# Mutating a nanobody against antitoxin HigA-2

The target was the bacterial antitoxin HigA-2.

Target sequence: MTRKKRNSRILQEVHEMASDLHRIGLIDKRRMREFDALCHLDVHEMPPQKIKSLRQQARVSQAVFAALLNTSVSTVQKWEIGDKKPSGPSLKLLNLIERKGLEAVL

Starting nanobody: QVQLQESGGGLVQAGGSLRLSCAASGIILSENSTAWYRQTPGKQRERIAIIKSSGDTMYVDSVKGRFTISRDDAKNTMYLQMNSLIPEDTAVYYCNLTRIGRDSIDNFWGRGTQVTVSS

The predicted pose of the binder on its target:
Amino acid sequence: MTRKKRNSRILQEVHEMASDLHRIGLIDKRRMREFDALCHLDVHEMPPQKIKSLRQQARVSQAVFAALLNTSVSTVQKWEIGDKKPSGPSLKLLNLIERKGLEAVL
Amino acid sequence: QVQLQESGGGLVQAGGSLRLSCAASGIILSENSTAWYRQTPGKQRERIAIIKSSGDTMYVDSVKGRFTISRDDAKNTMYLQMNSLIPEDTAVYYCNLTRIGRDSIDNFWGRGTQVTVSS
Repeated sequence: MTRKKRNSRILQEVHEMASDLHRIGLIDKRRMREFDALCHLDVHEMPPQKIKSLRQQARVSQAVFAALLNTSVSTVQKWEIGDKKPSGPSLKLLNLIERKGLEAVL
Repeated sequence: QVQLQESGGGLVQAGGSLRLSCAASGIILSENSTAWYRQTPGKQRERIAIIKSSGDTMYVDSVKGRFTISRDDAKNTMYLQMNSLIPEDTAVYYCNLTRIGRDSIDNFWGRGTQVTVSS
């Protein structure tokens, strides 16, 4: 349990949603274990400038970043200019990249 | 030109061992994520082991504790040590390299090597 568990209500709700998806077969057992680990981490909001910085430090284009995150280039572009916020699963993947680097999503 | 060449497959009795090799040319294995996949007829190719450029390894549950992925950087060769083989391990095994470039993600594949485990 991290010291930043004060934001854990949102994480609990996302974890409950992922558990429901797993129970009905929409996500597999391996993916569920990854969600379980992410839900117990301290997940920060990720402002547009930080998202852009993560991508630039990894030295990849918006297109490659989108492909690795299994999302569209348009979504990454919107994140980086602030027109869209990352969703719960996407935000968790971005936090994983921040902590462990881009290869963590492979 | 990038080439991946698998070797070491064959027929083995249940309980036995094999070591697969993947020799690379035209690319440096240690600078990329490299993996072993396997495929049985009628099923999708599955990744069973990966060794990342960092040296970190990951395995699927069905092979964990029995298979070991490793890399010899001096020989530019990746290995899969397969112990305690069972008939369910019968498959074509493929070497894979994923290169994350600035503007592209490239996947390179070997031709595959057959592993057959008899009961």

Every structure and effect on binding described here was computed, so each is a plausible prediction rather than a measurement.

## Step 1: I100S+G101S

The takeaway for I100S+G101S in CDR3 (numbering is sequential along each chain) was that predicted binding deteriorated sharply. Binder I100 had nestled against target L68, L102 and L106, while G101 grazed target V60 and V64. The variant had no reliable pose. Serine probably suited the leucine cluster poorly, although the mutations were not separated. The starting design remained the incumbent.

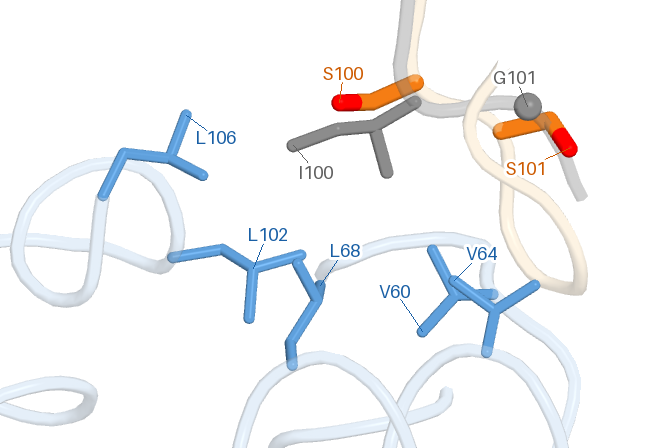
I100S+G101S laid onto the earlier pose, with old side chains gray, new ones orange, and target V60, V64, L68, L102 and L106 blue. In every panel, a dashed line is a polar contact in that particular model; the text follows the consensus of the predictions, so the two can differ.

## Step 2: S53L+S104N

For S53L+S104N, the model returned severely impaired binding. In CDR2, S53 had hydrogen-bonded to target E103 through both backbone and side chain, whereas S104 in CDR3 only brushed target V64. No convincing complex emerged, and the pair was dropped. Leucine may have crowded the glutamate, but N104 could also have contributed.

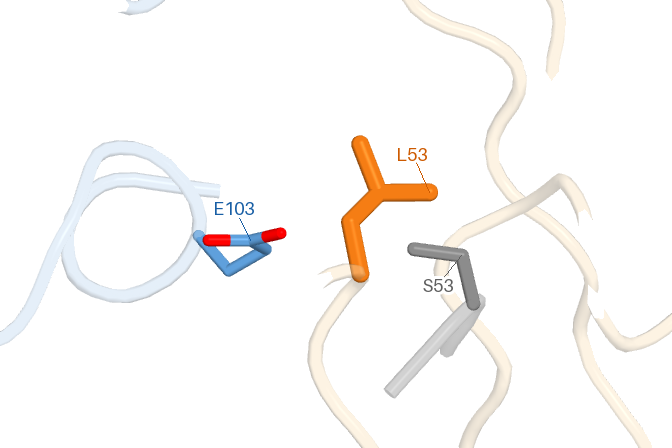
S53L beside target E103.

## Step 3: K52R

The K52R form was predicted to grip the target more tightly. In CDR2, K52 had rested against target E103 and hydrogen-bonded to its backbone. Arginine kept those interactions, added a bond to the backbone of target L106 and packed against target A104. As the pose shifted, binder I50 settled onto target L106 and binder V60 onto target R30.

A guanidinium group can donate hydrogen bonds to several carbonyls at once, which plausibly outweighed its proximity to the like-charged target R31. K52R became the incumbent.

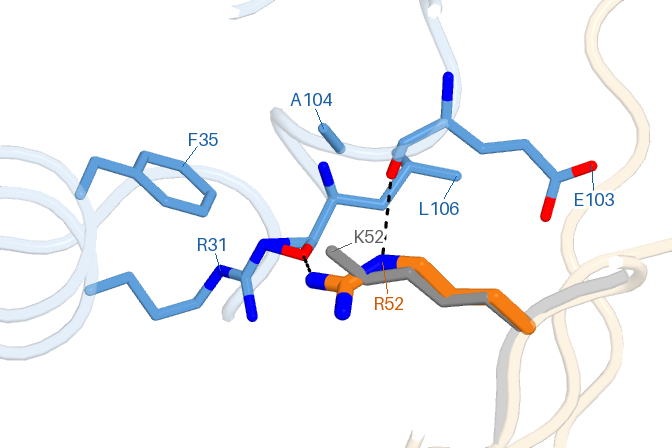
K52R, with the old binder laid onto the new pose, near target R31, F35, E103, A104 and L106.

## Step 4: S33Y

The computed verdict on S33Y was a greatly impaired binder. S33 in CDR1 had hydrogen-bonded to target E103; with tyrosine there, the nanobody could not be placed with confidence. Tyrosine also has a hydroxyl, but carries it on a large ring that probably did not fit. Serine stayed.

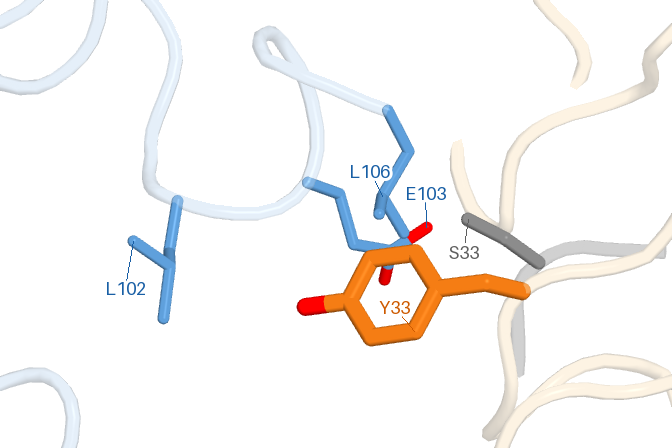
S33Y laid onto the earlier pose, with target L102, E103 and L106.

## Step 5: S53G

When S53G was made, predicted binding stayed about where it was. Glycine kept the backbone hydrogen bond to target E103 but lost the side-chain one, and a shift in pose took binder V60 off target R30. The serine hydroxyl therefore seemed dispensable. With no clear gain, the incumbent kept S53.

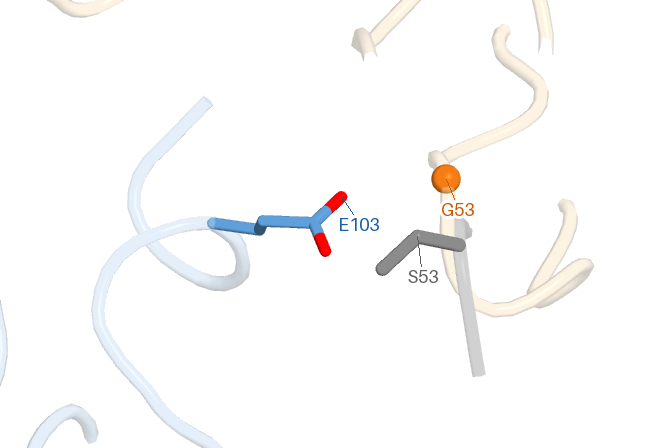
S53G next to target E103.

## Step 6: Y59T+D103Y

The upshot of Y59T+D103Y was a steep deterioration in modelled binding. Y59 in CDR2 had made no consistent target contact, and D103 in CDR3 had only skimmed target S61 and V64. Those marginal contacts did not explain why the variant lacked a dependable pose. Neither mutation was retained.

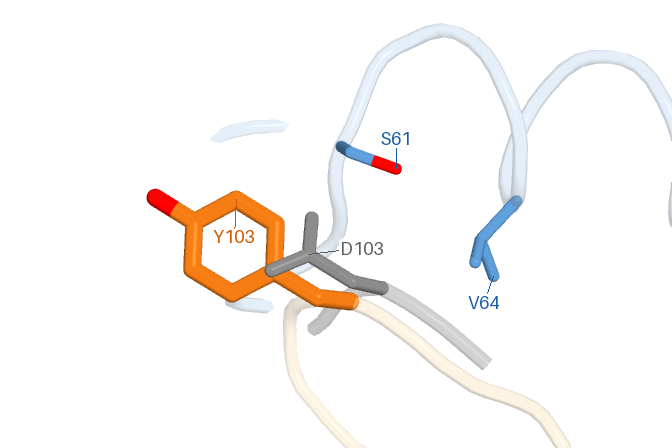
D103Y laid onto the earlier pose, near target S61 and V64.

## Step 7: D103Y+S104L

Modelling D103Y+S104L gave badly impaired binding. Binder D103 had lain at the edge of target S61 and V64, with S104 also just reaching that valine, and again no trustworthy pose formed. Suspicion fell on D103Y, shared with the previous step, perhaps through an effect on CDR3 shape, but it was never tested alone. The incumbent stood.

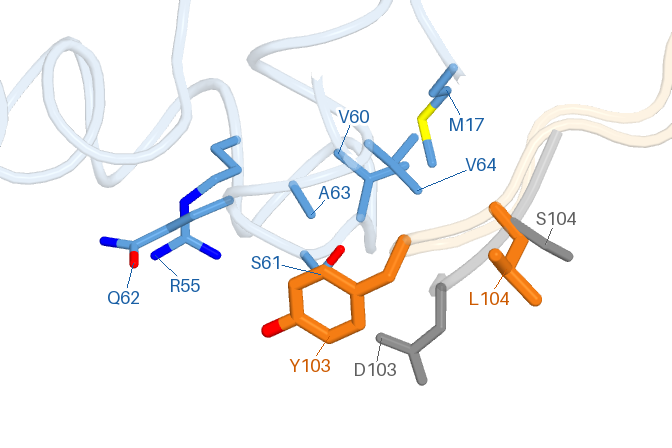
D103Y+S104L laid onto the earlier pose, with target M17, R55 and V60 through V64.

## Step 8: S33G+I50V

The S33G+I50V form was expected to hold the target less tightly. Glycine gave up the serine's hydrogen bond to target E103, and the shorter valine lost the isoleucine's packing against target L106. In the shifted pose, binder D103 gained a hydrogen bond to target S61, but binder R52 lost its bond to the target L106 backbone and binder V60 left target R30.

Looser contact around target L106 was a plausible cause, though neither mutation could be singled out. Both were discarded.

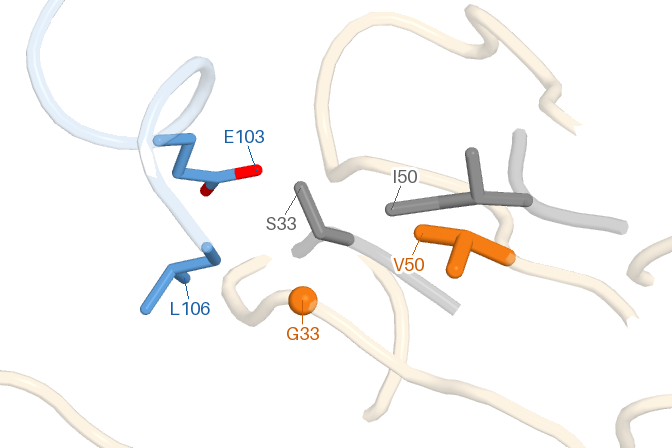
S33G+I50V with target E103 and L106.

## Step 9: S33A+G101S

On S33A+G101S, the predicted verdict was an improved binder. Alanine lost the hydrogen bond to target E103 and only lightly touched that residue and target L106. Binder S101 grazed target V60 and V64 as glycine had, but no longer reached target R59. The pose shifted, yet the contacts offered no clear reason for the gain, and the credit belonged to the pair.

Both mutations joined K52R in the incumbent. That serine was acceptable at 101 also made I100S the likelier culprit in step 1.

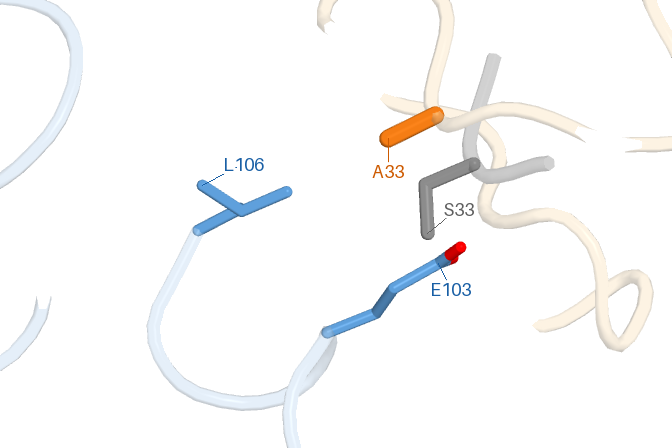
S33A beside target E103 and L106.

## Step 10: A33F+I100F

With A33F+I100F, predicted binding went down drastically. Binder A33 had sat just within reach of target E103 and L106, and I100 against the target's leucine cluster. The variant had no credible pose. Phenylalanine is hydrophobic like both residues it replaced, so bulk or shape was the likelier problem, echoing S33Y, though either site could have been responsible. The pair was rejected.

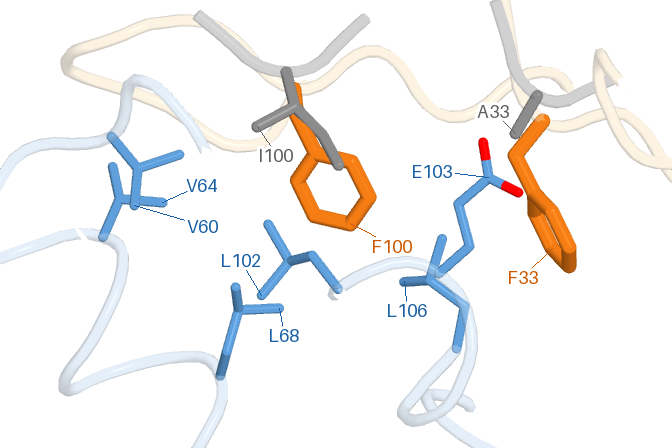
A33F+I100F among target V60, V64, L68, L102, E103 and L106.

## Step 11: I100E

The message from I100E was that computed binding deteriorated severely. Binder I100 had packed against target L68, L102 and L106, and replacing it alone was enough to leave the complex without a reliable pose. Burying a carboxylate among leucines would strip away its water without supplying polar partners, a likely reason for the loss. Isoleucine stayed.

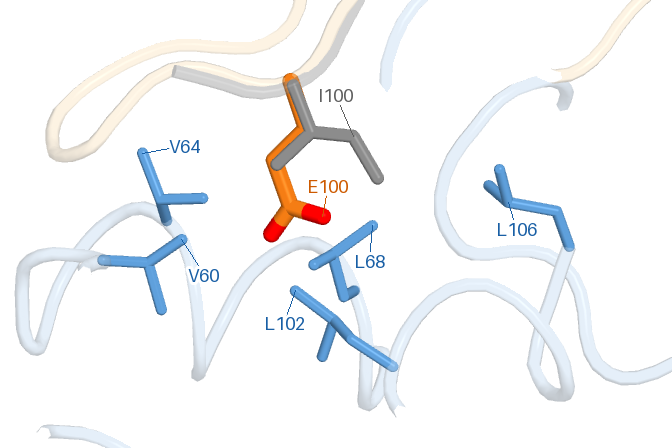
I100E laid onto the earlier pose, facing target V60, V64, L68, L102 and L106.

## Step 12: M58S

For M58S, the model reported essentially unaltered binding. M58 in CDR2 had only brushed target E34, and serine made no persistent contact. Although the pose moved, the methionine seemed to contribute little. The incumbent was unchanged.

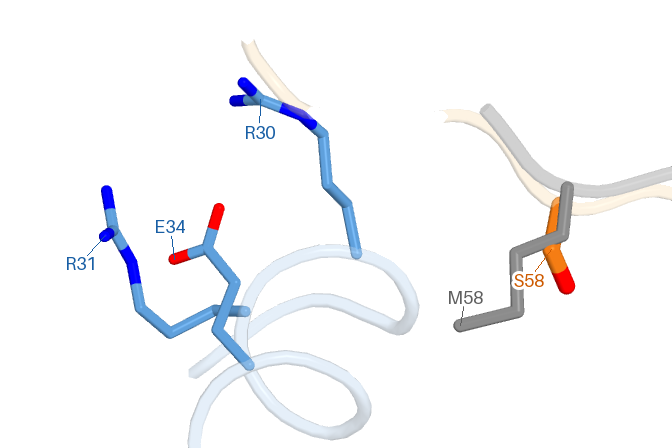
M58S near target R30, R31 and E34.

## Step 13: I50Y+R102S

The I50Y+R102S form was predicted to grip far less tightly. Binder Y50 still packed against target L106 and added a hydrogen bond to the target E103 backbone, but the pose shifted and binder R52 lost its bonds to the backbones of both residues. In CDR3, S102 preserved the main-chain hydrogen bonds to target S61 while losing the arginine's packing against target V60.

Tyrosine may have displaced R52, or the lost packing may have mattered more. Neither mutation went forward.

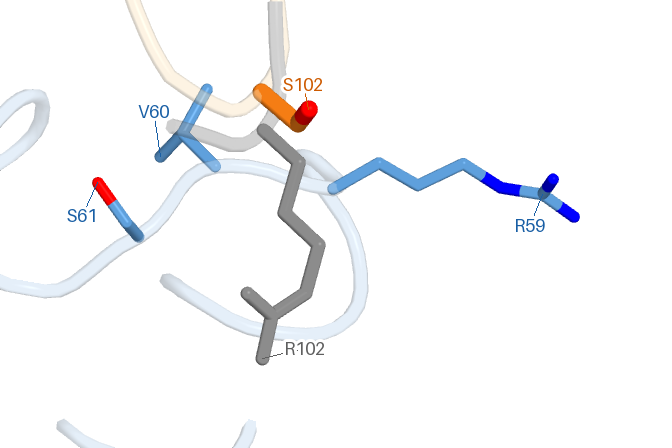
R102S alongside target R59, V60 and S61.

## Step 14: I100M+I105F

The modelled verdict on I100M+I105F was a much poorer binder. Methionine maintained contact with the target's leucine cluster and also reached target E103. At binder position 105, phenylalanine abandoned the isoleucine's partners, target V64 and L68, for target M17, D20 and L21. Binder Y37 picked up target I24, while binder R102 came off target V60.

The new contacts apparently did not compensate for those lost, although each mutation's share was unclear. The incumbent held.

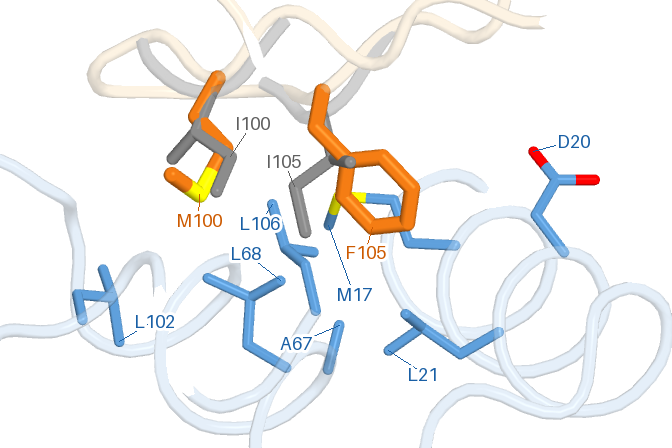
I100M+I105F with target M17, D20, L21, A67, L68, L102 and L106.

## Step 15: I105F

When I105F was made alone, predicted binding fell a long way. The pose shifted, and the ring lay against target A67 and L68 in place of V64 and L68. This helical surface seemed to prefer a compact, branched side chain, so I105F could have accounted for much of the previous loss. I105 was retained.

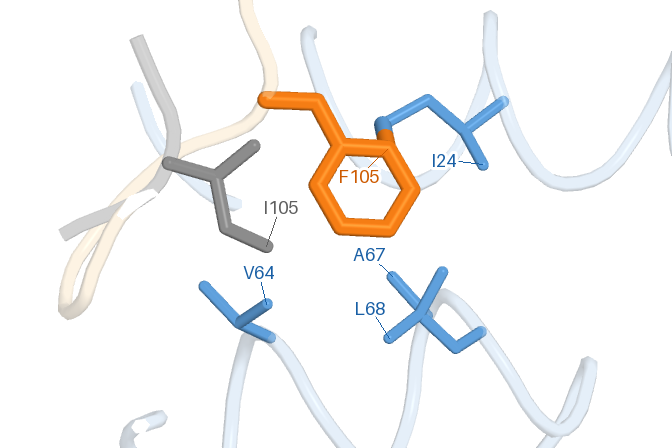
I105F near target I24, V64, A67 and L68.

## Step 16: E31N

The takeaway for E31N was that expected binding held roughly steady. Both glutamate and asparagine at this CDR1 position made only glancing contact with target E103, despite a shift in pose. The charge was probably too peripheral to matter, and the incumbent kept E31.

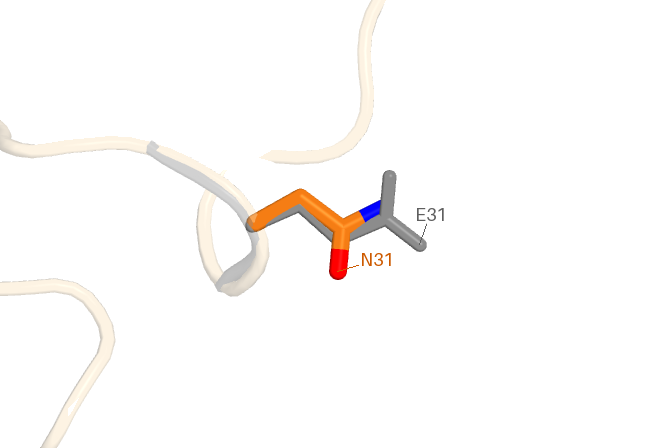
E31N, with the old binder laid onto the new pose and no target residue close enough to draw.

## Step 17: S53F

The prediction for S53F was heavily impaired binding. Phenylalanine kept the backbone hydrogen bond to target E103 but replaced the hydroxyl's bond with packing. The pose moved, and binder S54 gained backbone and side-chain hydrogen bonds to the same glutamate.

Since glycine had been tolerated, the likely trouble was a bulky nonpolar ring against a carboxylate, more than the missing hydroxyl. The mutation was set aside.

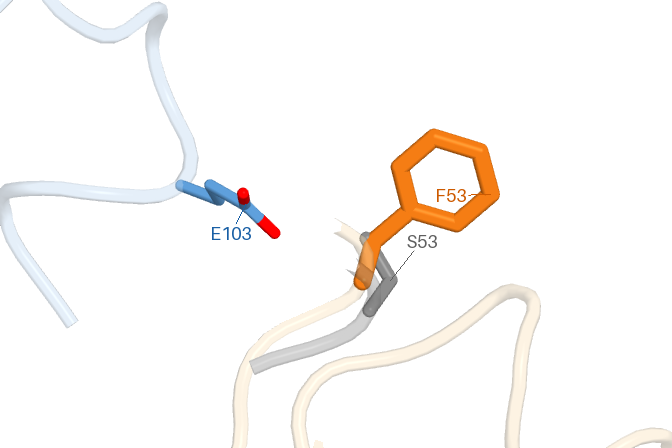
S53F against target E103.

## Step 18: S53E

The S53E form was modelled as gripping the target less tightly. The backbone hydrogen bond to target E103 survived a shift in pose, but the hydroxyl's bond gave way to a negative charge close to that glutamate. Repulsion, perhaps with added bulk, was the natural explanation. S53 remained.

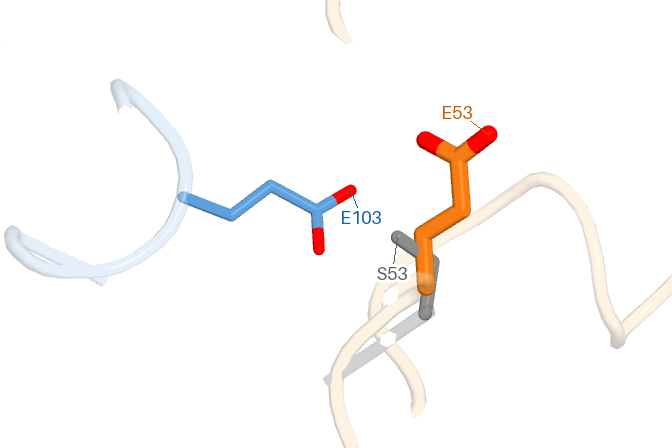
S53E close to target E103.

## The final design

The best design was the incumbent from step 9, carrying S33A+K52R+G101S. It was predicted to bind far better than the starting nanobody, with a confidently modelled interface.

Final sequence: QVQLQESGGGLVQAGGSLRLSCAASGIILSENATAWYRQTPGKQRERIAIIRSSGDTMYVDSVKGRFTISRDDAKNTMYLQMNSLIPEDTAVYYCNLTRISRDSIDNFWGRGTQVTVSS

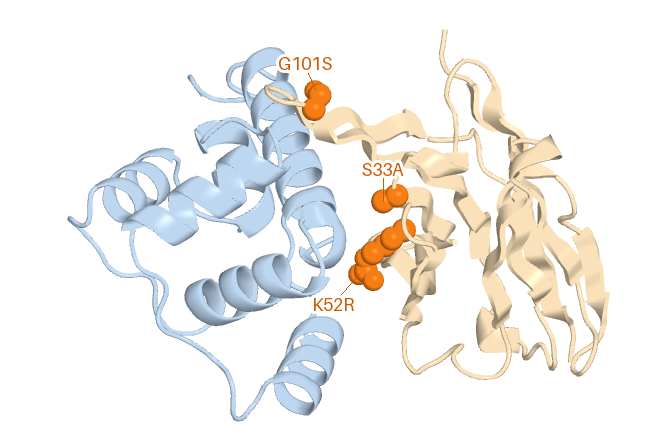
The whole final complex, with the target pale blue, the binder pale orange and the side chains of S33A+K52R+G101S as orange spheres.

## What HigA-2 wanted from a binder

The predictions favored branched aliphatic side chains on the target's hydrophobic surface: binder I100 against target L68, L102 and L106, binder I105 against target V64 and L68, and binder I50, alongside T98, against target L106. Charge at 100 and phenylalanine at 105 were strongly disfavored. Other replacements at 50 and 100 also fared poorly, though only tested in pairs.

Among polar contacts, they favored arginine at binder position 52, which in the final model hydrogen-bonded to the backbones of target E103, A104 and L106. Binder R102 held target S61 through its main chain and leaned on target V60. In the framework, R47 bonded to the target L106 backbone and D61 formed a salt bridge with target R33, though neither was mutated.

Near target E103, the predictions favored small binder residues: serine or glycine at 53, and alanine at 33 when accompanied by serine at 101. The changes to avoid there were aromatic rings at 33 or 53 and a negative charge at 53.